# Fitting a minibinder to a plant autophagy-related protein

A surface that mixes oily side chains with charged ones poses a chemical problem: a binder has to cover the hydrophobic parts without cutting charges off from water and leaving them unpaired. Our target, an autophagy-related protein from flowering plants, presents such a surface across its strands and helices. All structures and binding outcomes here are computed, with nothing measured in an assay.

Target sequence: MMAKTSSFKLEHPLEKRQSEADRIREKYPDRIPVIVEKAERSDIPDIDKKKYLVPADLTVGQFVYVVRKRIKLSAEKAIFIFVKNTLPPTAALMSAIYEENKDEDGFLYMTYSGENTFGLH

Starting 64-residue minibinder: QAEKEKLMKKIEEKIMDELYEKFEKAEEARKKELEDPDEMDLAGMGPVFAEWQRRVEEARKALQ

Modelled complex:
Amino acid sequence: MMAKTSSFKLEHPLEKRQSEADRIREKYPDRIPVIVEKAERSDIPDIDKKKYLVPADLTVGQFVYVVRKRIKLSAEKAIFIFVKNTLPPTAALMSAIYEENKDEDGFLYMTYSGENTFGLH
Amino acid sequence: QAEKEKLMKKIEEKIMDELYEKFEKAEEARKKELEDPDEMDLAGMGPVFAEWQRRVEEARKALQ
Repeated sequence: MMAKTSSFKLEHPLEKRQSEADRIREKYPDRIPVIVEKAERSDIPDIDKKKYLVPADLTVGQFVYVVRKRIKLSAEKAIFIFVKNTLPPTAALMSAIYEENKDEDGFLYMTYSGENTFGLH
Repeated sequence: QAEKEKLMKKIEEKIMDELYEKFEKAEEARKKELEDPDEMDLAGMGPVFAEWQRRVEEARKALQ
């Protein structure tokens, strides 16, 4: 599966994306701004919201639970959420993932899929 | 025993589903006031996970 440019990045010029991330960080300094999008060619349901203001102290696993709920995925179905084509550790703090992986625009980009074939192992 | 662990997992999931549903309803009522309708603030999820942990501990003690 080929990496693809985010639809959020395609729809919004860099300056606007930077301004939006700055707004969030200034108004809500304890949240990190996250964009969540479906991996291309995955048959998993679409997510209803792309932009999340995530408390810095949530773990990756806790955030994945929220993503499951937003796509209304039943508990027995698998979901994989990637940062730069890699599965982040579920026990890692979202703040740590953000600092290591934030985009130049100030957002953290994550991609979800029902398959773990996206660059894993 | 394996059957007690399976029951506890179901209890854990039921508790979280209940708490998340409550969070979701509160967030739906509040999002009319959000500046960007495609945006979701998860500030309330911290307390949700904390309450879940507390209720799971109570349930585990009840099954000892």

Initially, a binder loop lies along a target strand, with Met40 and Leu42 making backbone hydrogen bonds to it. The binder's two helices meet the target helix carrying Tyr65, Val66, Lys69 and Arg70. Each candidate is compared with the parent sequence, the best design so far.

## 1. Proline 37 to asparagine, methionine 40 to tyrosine

With these substitutions, binding is predicted to be strongly disfavoured. The binder shifts: Tyr40 reaches target Glu20 and Ile24, while binder Asp41 takes over the backbone bonds to target Lys51 and Leu53. Salt bridges to target Arg23 and Lys51 disappear. The slipped strand pairing may explain the loss, and the parent sequence stays.

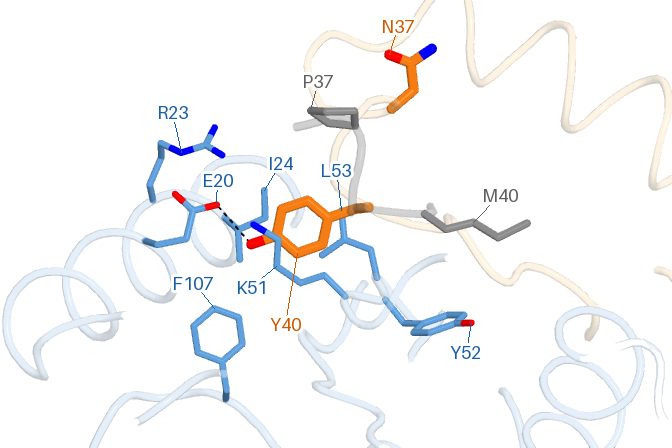
Methionine 40 to tyrosine and proline 37 to asparagine, with old side chains gray, new ones orange and target residues, including Glu20, Ile24 and Lys51, blue. The close-ups each come from a single predicted structure, whose polar contacts are dashed; the text counts only contacts that most of the models share.

## 2. Aspartate 36 to alanine, glutamate 39 to tryptophan

After these substitutions, the binder is expected to bind tighter. Both acids made salt bridges but sat near the like-charged target Glu20. Binder Trp39 instead hydrogen-bonds to Glu20 and fills a pocket lined by target Ile24, Pro33, Leu53 and Phe107. Hydrophobic burial and reduced repulsion may both help. Both substitutions carry forward.

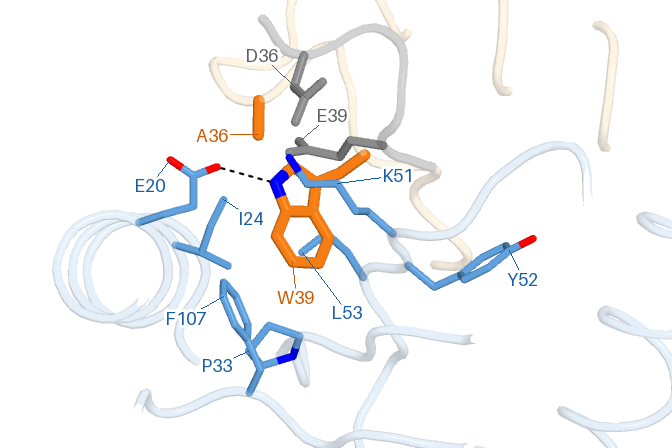
Glutamate 39 to tryptophan and aspartate 36 to alanine, with target Glu20, Ile24 and Phe107.

## 3. Glutamate 24 to aspartate, proline 37 to glutamate

Our model suggests that this pair hinders recognition, so it is dropped. Binder Asp24 keeps the salt bridge to target Arg70, and position 37 still only grazes target Lys49. The cost may be indirect, since binder Glu35 loses its hold on target Arg23 and Lys27.

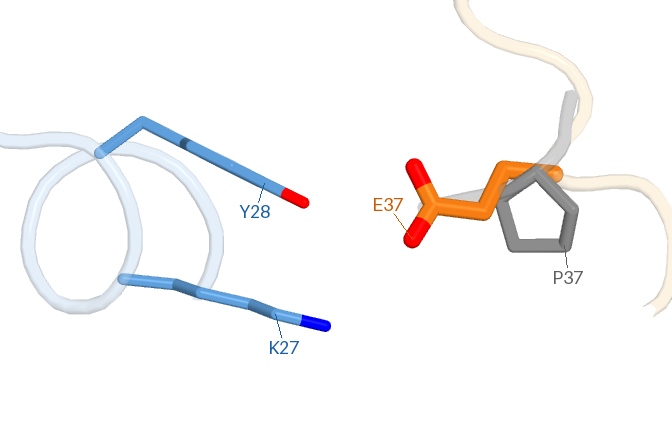
Proline 37 to glutamate, with target Lys27 and Tyr28.

## 4. Tyrosine 20 to glutamine, tryptophan 39 to isoleucine

This candidate is predicted to be a far looser binder than the parent sequence, which stays. No reliable bound structure emerges. Binder Tyr20 had rested against target Lys69 and binder Trp39 had filled the pocket, so losing either ring could be responsible.

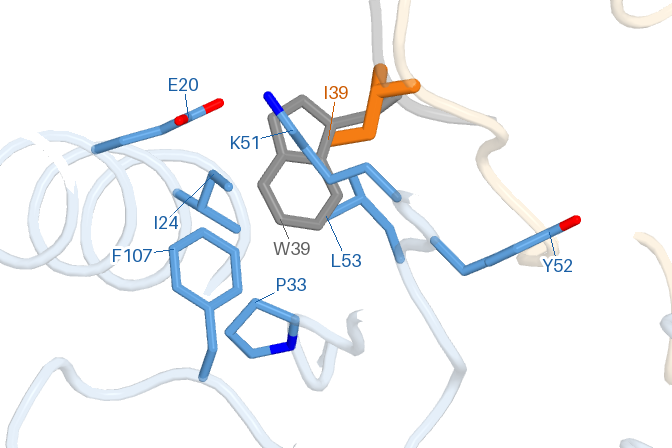
Tryptophan 39 to isoleucine, with target Ile24, Leu53 and Phe107.

## 5. Proline 37 to serine, methionine 40 to tyrosine

In this model, the pair appears to leave the binder worse at binding, and is discarded. Binder Tyr40 now preserves the strand pairing and adds a hydrogen bond to target Arg70. However, binder Glu35 again lets go of target Arg23 and Lys27, suggesting that the rigid proline helps shape the loop.

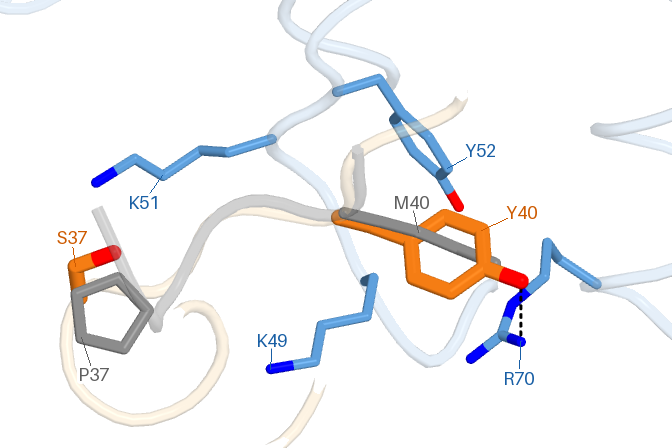
Methionine 40 to tyrosine and proline 37 to serine, with target Lys49, Tyr52 and Arg70.

## 6. Methionine 45 to glutamine, phenylalanine 49 to isoleucine

This candidate is computed to bind far more weakly and is set aside. In the parent sequence, Met45 touches target Val66, and Phe49 covers target Leu58, Gln62 and Tyr65. A polar amide and a smaller side chain may cover this patch poorly, but the new complex is too uncertain to tell.

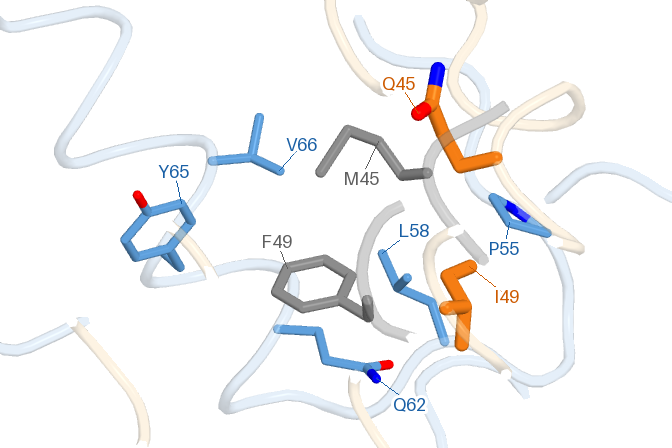
Phenylalanine 49 to isoleucine and methionine 45 to glutamine, with target Leu58, Tyr65 and Val66.

## 7. Tryptophan 39 to tyrosine, alanine 43 to valine

With these substitutions, binding is predicted to be favoured. Binder Tyr39 keeps the hydrogen bond to target Glu20 and most of the pocket contacts, while binder Val43 rests against target Arg31, which alanine only brushed. Binder Leu34 also gains contact with target Leu53. Closer packing along the loop may explain the gain, and both substitutions are kept.

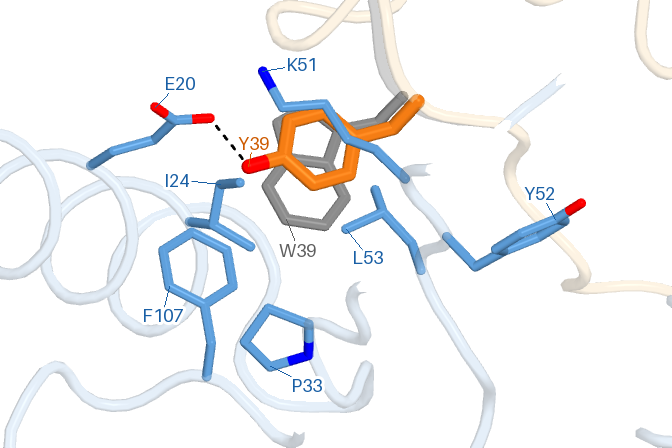
Tryptophan 39 to tyrosine, with target Glu20, Leu53 and Phe107.

## 8. Alanine 36 to tyrosine, methionine 40 to phenylalanine

After these substitutions, the binder is expected to bind about as before. Binder Tyr36 adds packing against target Glu20, Arg23 and Ile24, and binder Phe40 keeps the strand pairing while reaching target Val66. The extra contact brings no clear benefit, so the parent sequence stays.

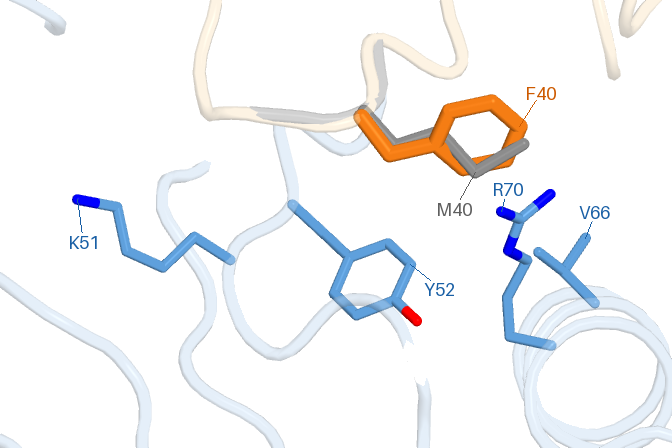
Methionine 40 to phenylalanine, with target Tyr52, Val66 and Arg70.

## 9. Tyrosine 20 to aspartate, lysine 31 to glycine

Our model suggests that this pair greatly hinders recognition. Binder Asp20 trades ring packing against target Tyr65 and Lys69 for a salt bridge to Lys69, and binder Met45 loses its hydrophobic contacts. Binder Gly31 removes a like charge near target Lys49, but glycine tends to destabilise helices. Either substitution could be costly, and neither is kept.

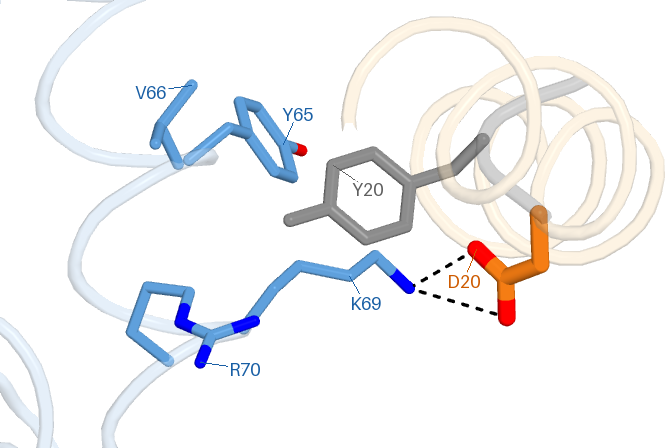
Tyrosine 20 to aspartate, with target Tyr65 and Lys69.

## 10. Methionine 16 to histidine, tyrosine 39 to arginine

The result is a far looser predicted binder, and the parent sequence stays. The model cannot place it reliably. Binder Met16 had leaned on target Tyr65, and arginine would bring a charge into the largely hydrophobic pocket, but their effects cannot be separated.

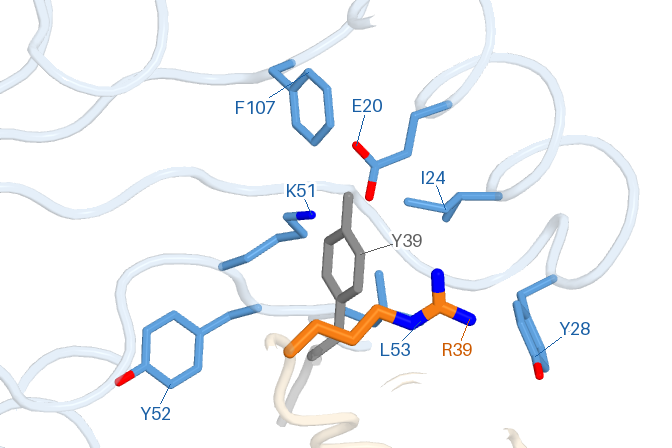
Tyrosine 39 to arginine, with target Glu20, Ile24 and Phe107.

## 11. Glutamate 24 to arginine, tyrosine 39 to arginine

In this model, these substitutions appear to leave binding far worse, and both are dropped. Binder Arg39 touches target Lys51 and Leu53 but loses Glu20, Ile24 and Phe107, suggesting that it replaces a ring poorly. Binder Arg24 also forfeits the salt bridge to target Arg70.

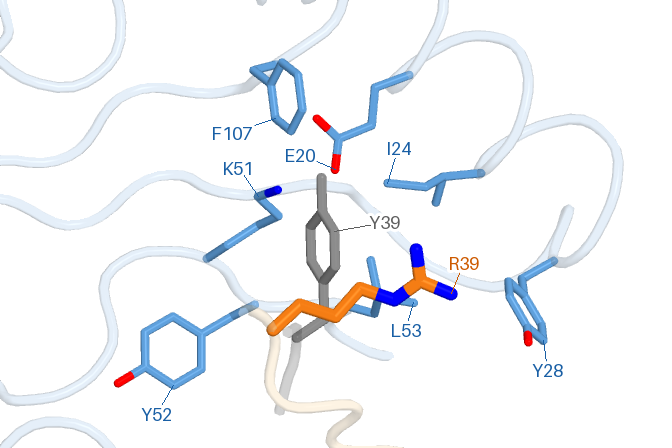
Tyrosine 39 to arginine, with target Lys51, Leu53 and Phe107.

## 12. Glutamate 24 to leucine, valine 43 to alanine

This candidate is computed to bind about as strongly as the parent sequence, which stays. The binder gives up its salt bridge to target Arg70 and valine's packing against target Arg31. Neither contact therefore seems essential.

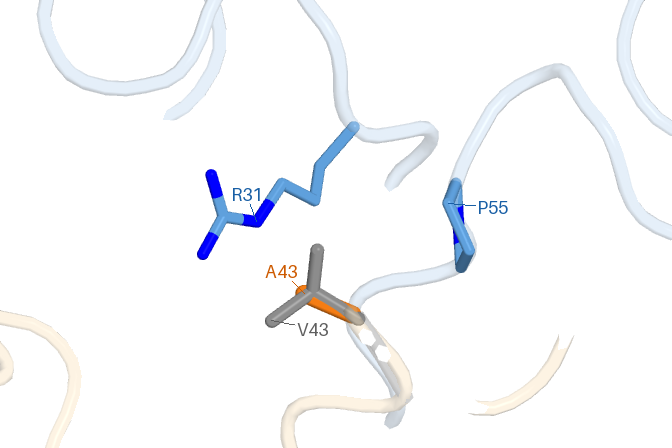
Valine 43 to alanine, with target Arg31 and Pro55.

## 13. Methionine 16 to isoleucine, glutamine 53 to glutamate

With this pair, binding is predicted to be favoured. Binder Ile16 keeps methionine's packing against target Tyr65 and adds a backbone hydrogen bond to it, while binder Asp17 also hydrogen-bonds to that tyrosine. Binder position 53 makes no lasting contact before or after, so any contribution from it is unexplained. Both substitutions carry forward.

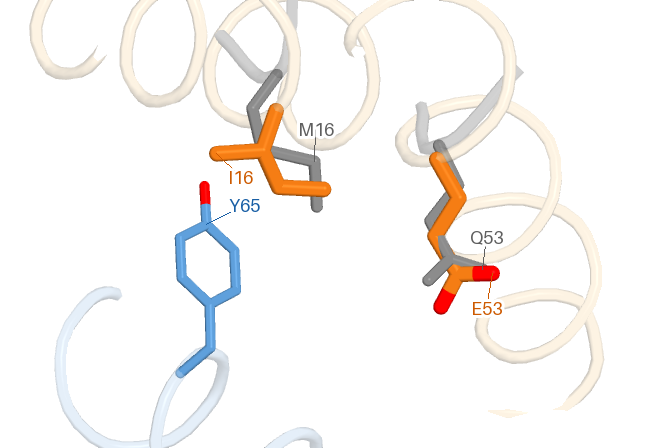
Methionine 16 to isoleucine and glutamine 53 to glutamate, with target Tyr65.

## 14. Isoleucine 16 to methionine, tyrosine 20 to phenylalanine

After these substitutions, the binder is expected to bind more loosely. Target Tyr65 loses its hydrogen bonds to binder positions 16 and 17, along with packing from position 20. This reduced contact plausibly explains the decline, and the parent sequence stays.

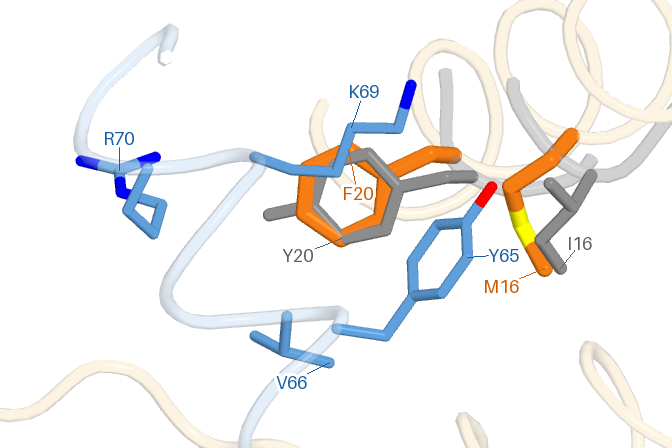
Tyrosine 20 to phenylalanine and isoleucine 16 to methionine, with target Tyr65, Val66 and Lys69.

## 15. Isoleucine 16 to methionine, tyrosine 39 to tryptophan

Our model suggests that these reversions hinder recognition, so neither is kept. Binder Trp39 reaches additional pocket residues, target Pro33 and Ile35, yet target Tyr65 again loses hydrogen bonds and packing. A fuller pocket apparently does not make up for losses elsewhere.

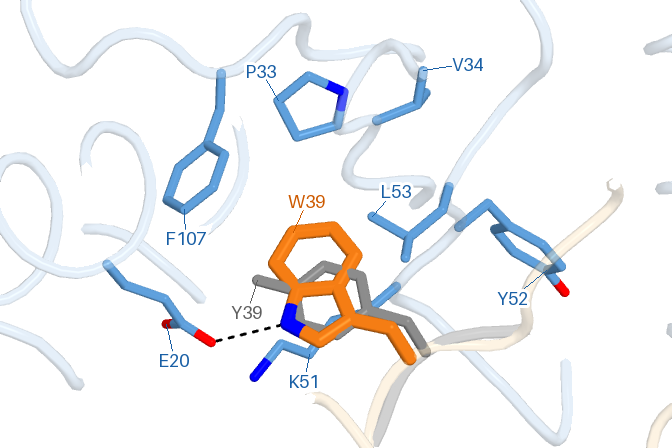
Tyrosine 39 to tryptophan, with target Glu20, Pro33 and Phe107.

## 16. Tyrosine 20 to phenylalanine, proline 47 to serine

This candidate is predicted to be a looser binder and is not kept. Binder Phe20 preserves the ring contacts, but binder Ile16 and Asp17 lose their hydrogen bonds to target Tyr65. Binder Ser47 loses proline's faint contact with target Asp57. Either substitution might subtly reposition the helices.

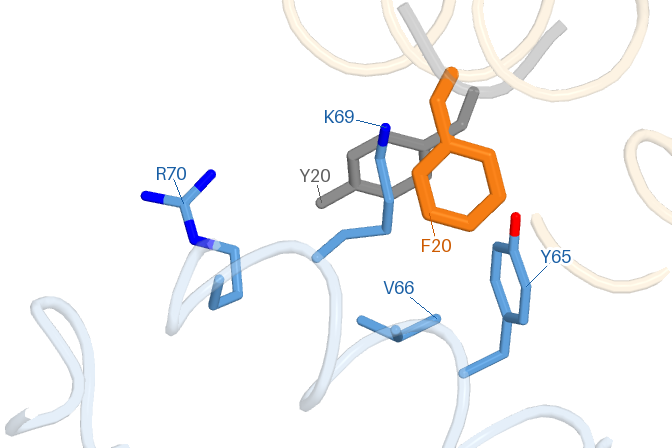
Tyrosine 20 to phenylalanine, with target Tyr65, Val66 and Lys69.

## What this target wants

The best design is candidate 13, predicted to bind far better than the start, with a confidently modelled interface. It carries Ile16, Ala36, Tyr39, Val43 and Glu53.

Final sequence: QAEKEKLMKKIEEKIIDELYEKFEKAEEARKKELEAPDYMDLVGMGPVFAEWERRVEEARKALQ

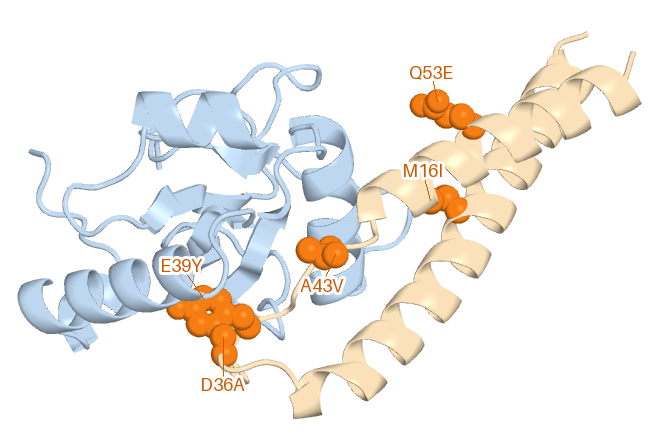
The final complex, with the target pale blue, the binder pale orange and side chains that differ from the start as orange spheres.

The predictions favour an aromatic hydrogen-bond donor at binder position 39, tyrosine in the best design, which fills the pocket and pairs with target Glu20. Beside it, binder positions 40 and 42 pair with the target strand and supply hydrophobic side chains. Methionine or phenylalanine appears acceptable at 40, while Leu42, never varied, nestles against target Tyr52, Leu58, Phe63 and Val66.

Around target Tyr65, the favoured binder combines Ile16, hydrogen-bonding Asp17 and aromatic Tyr20 with hydrophobic Met45 and Phe49. Binder positions 24 and 43 seem more forgiving.

The predictions argue against acids near target Glu20, arginine or isoleucine at binder position 39, tyrosine at 40, and replacing binder Pro37 or Tyr20. Because every candidate changes two residues, these preferences remain inferences about the individual positions.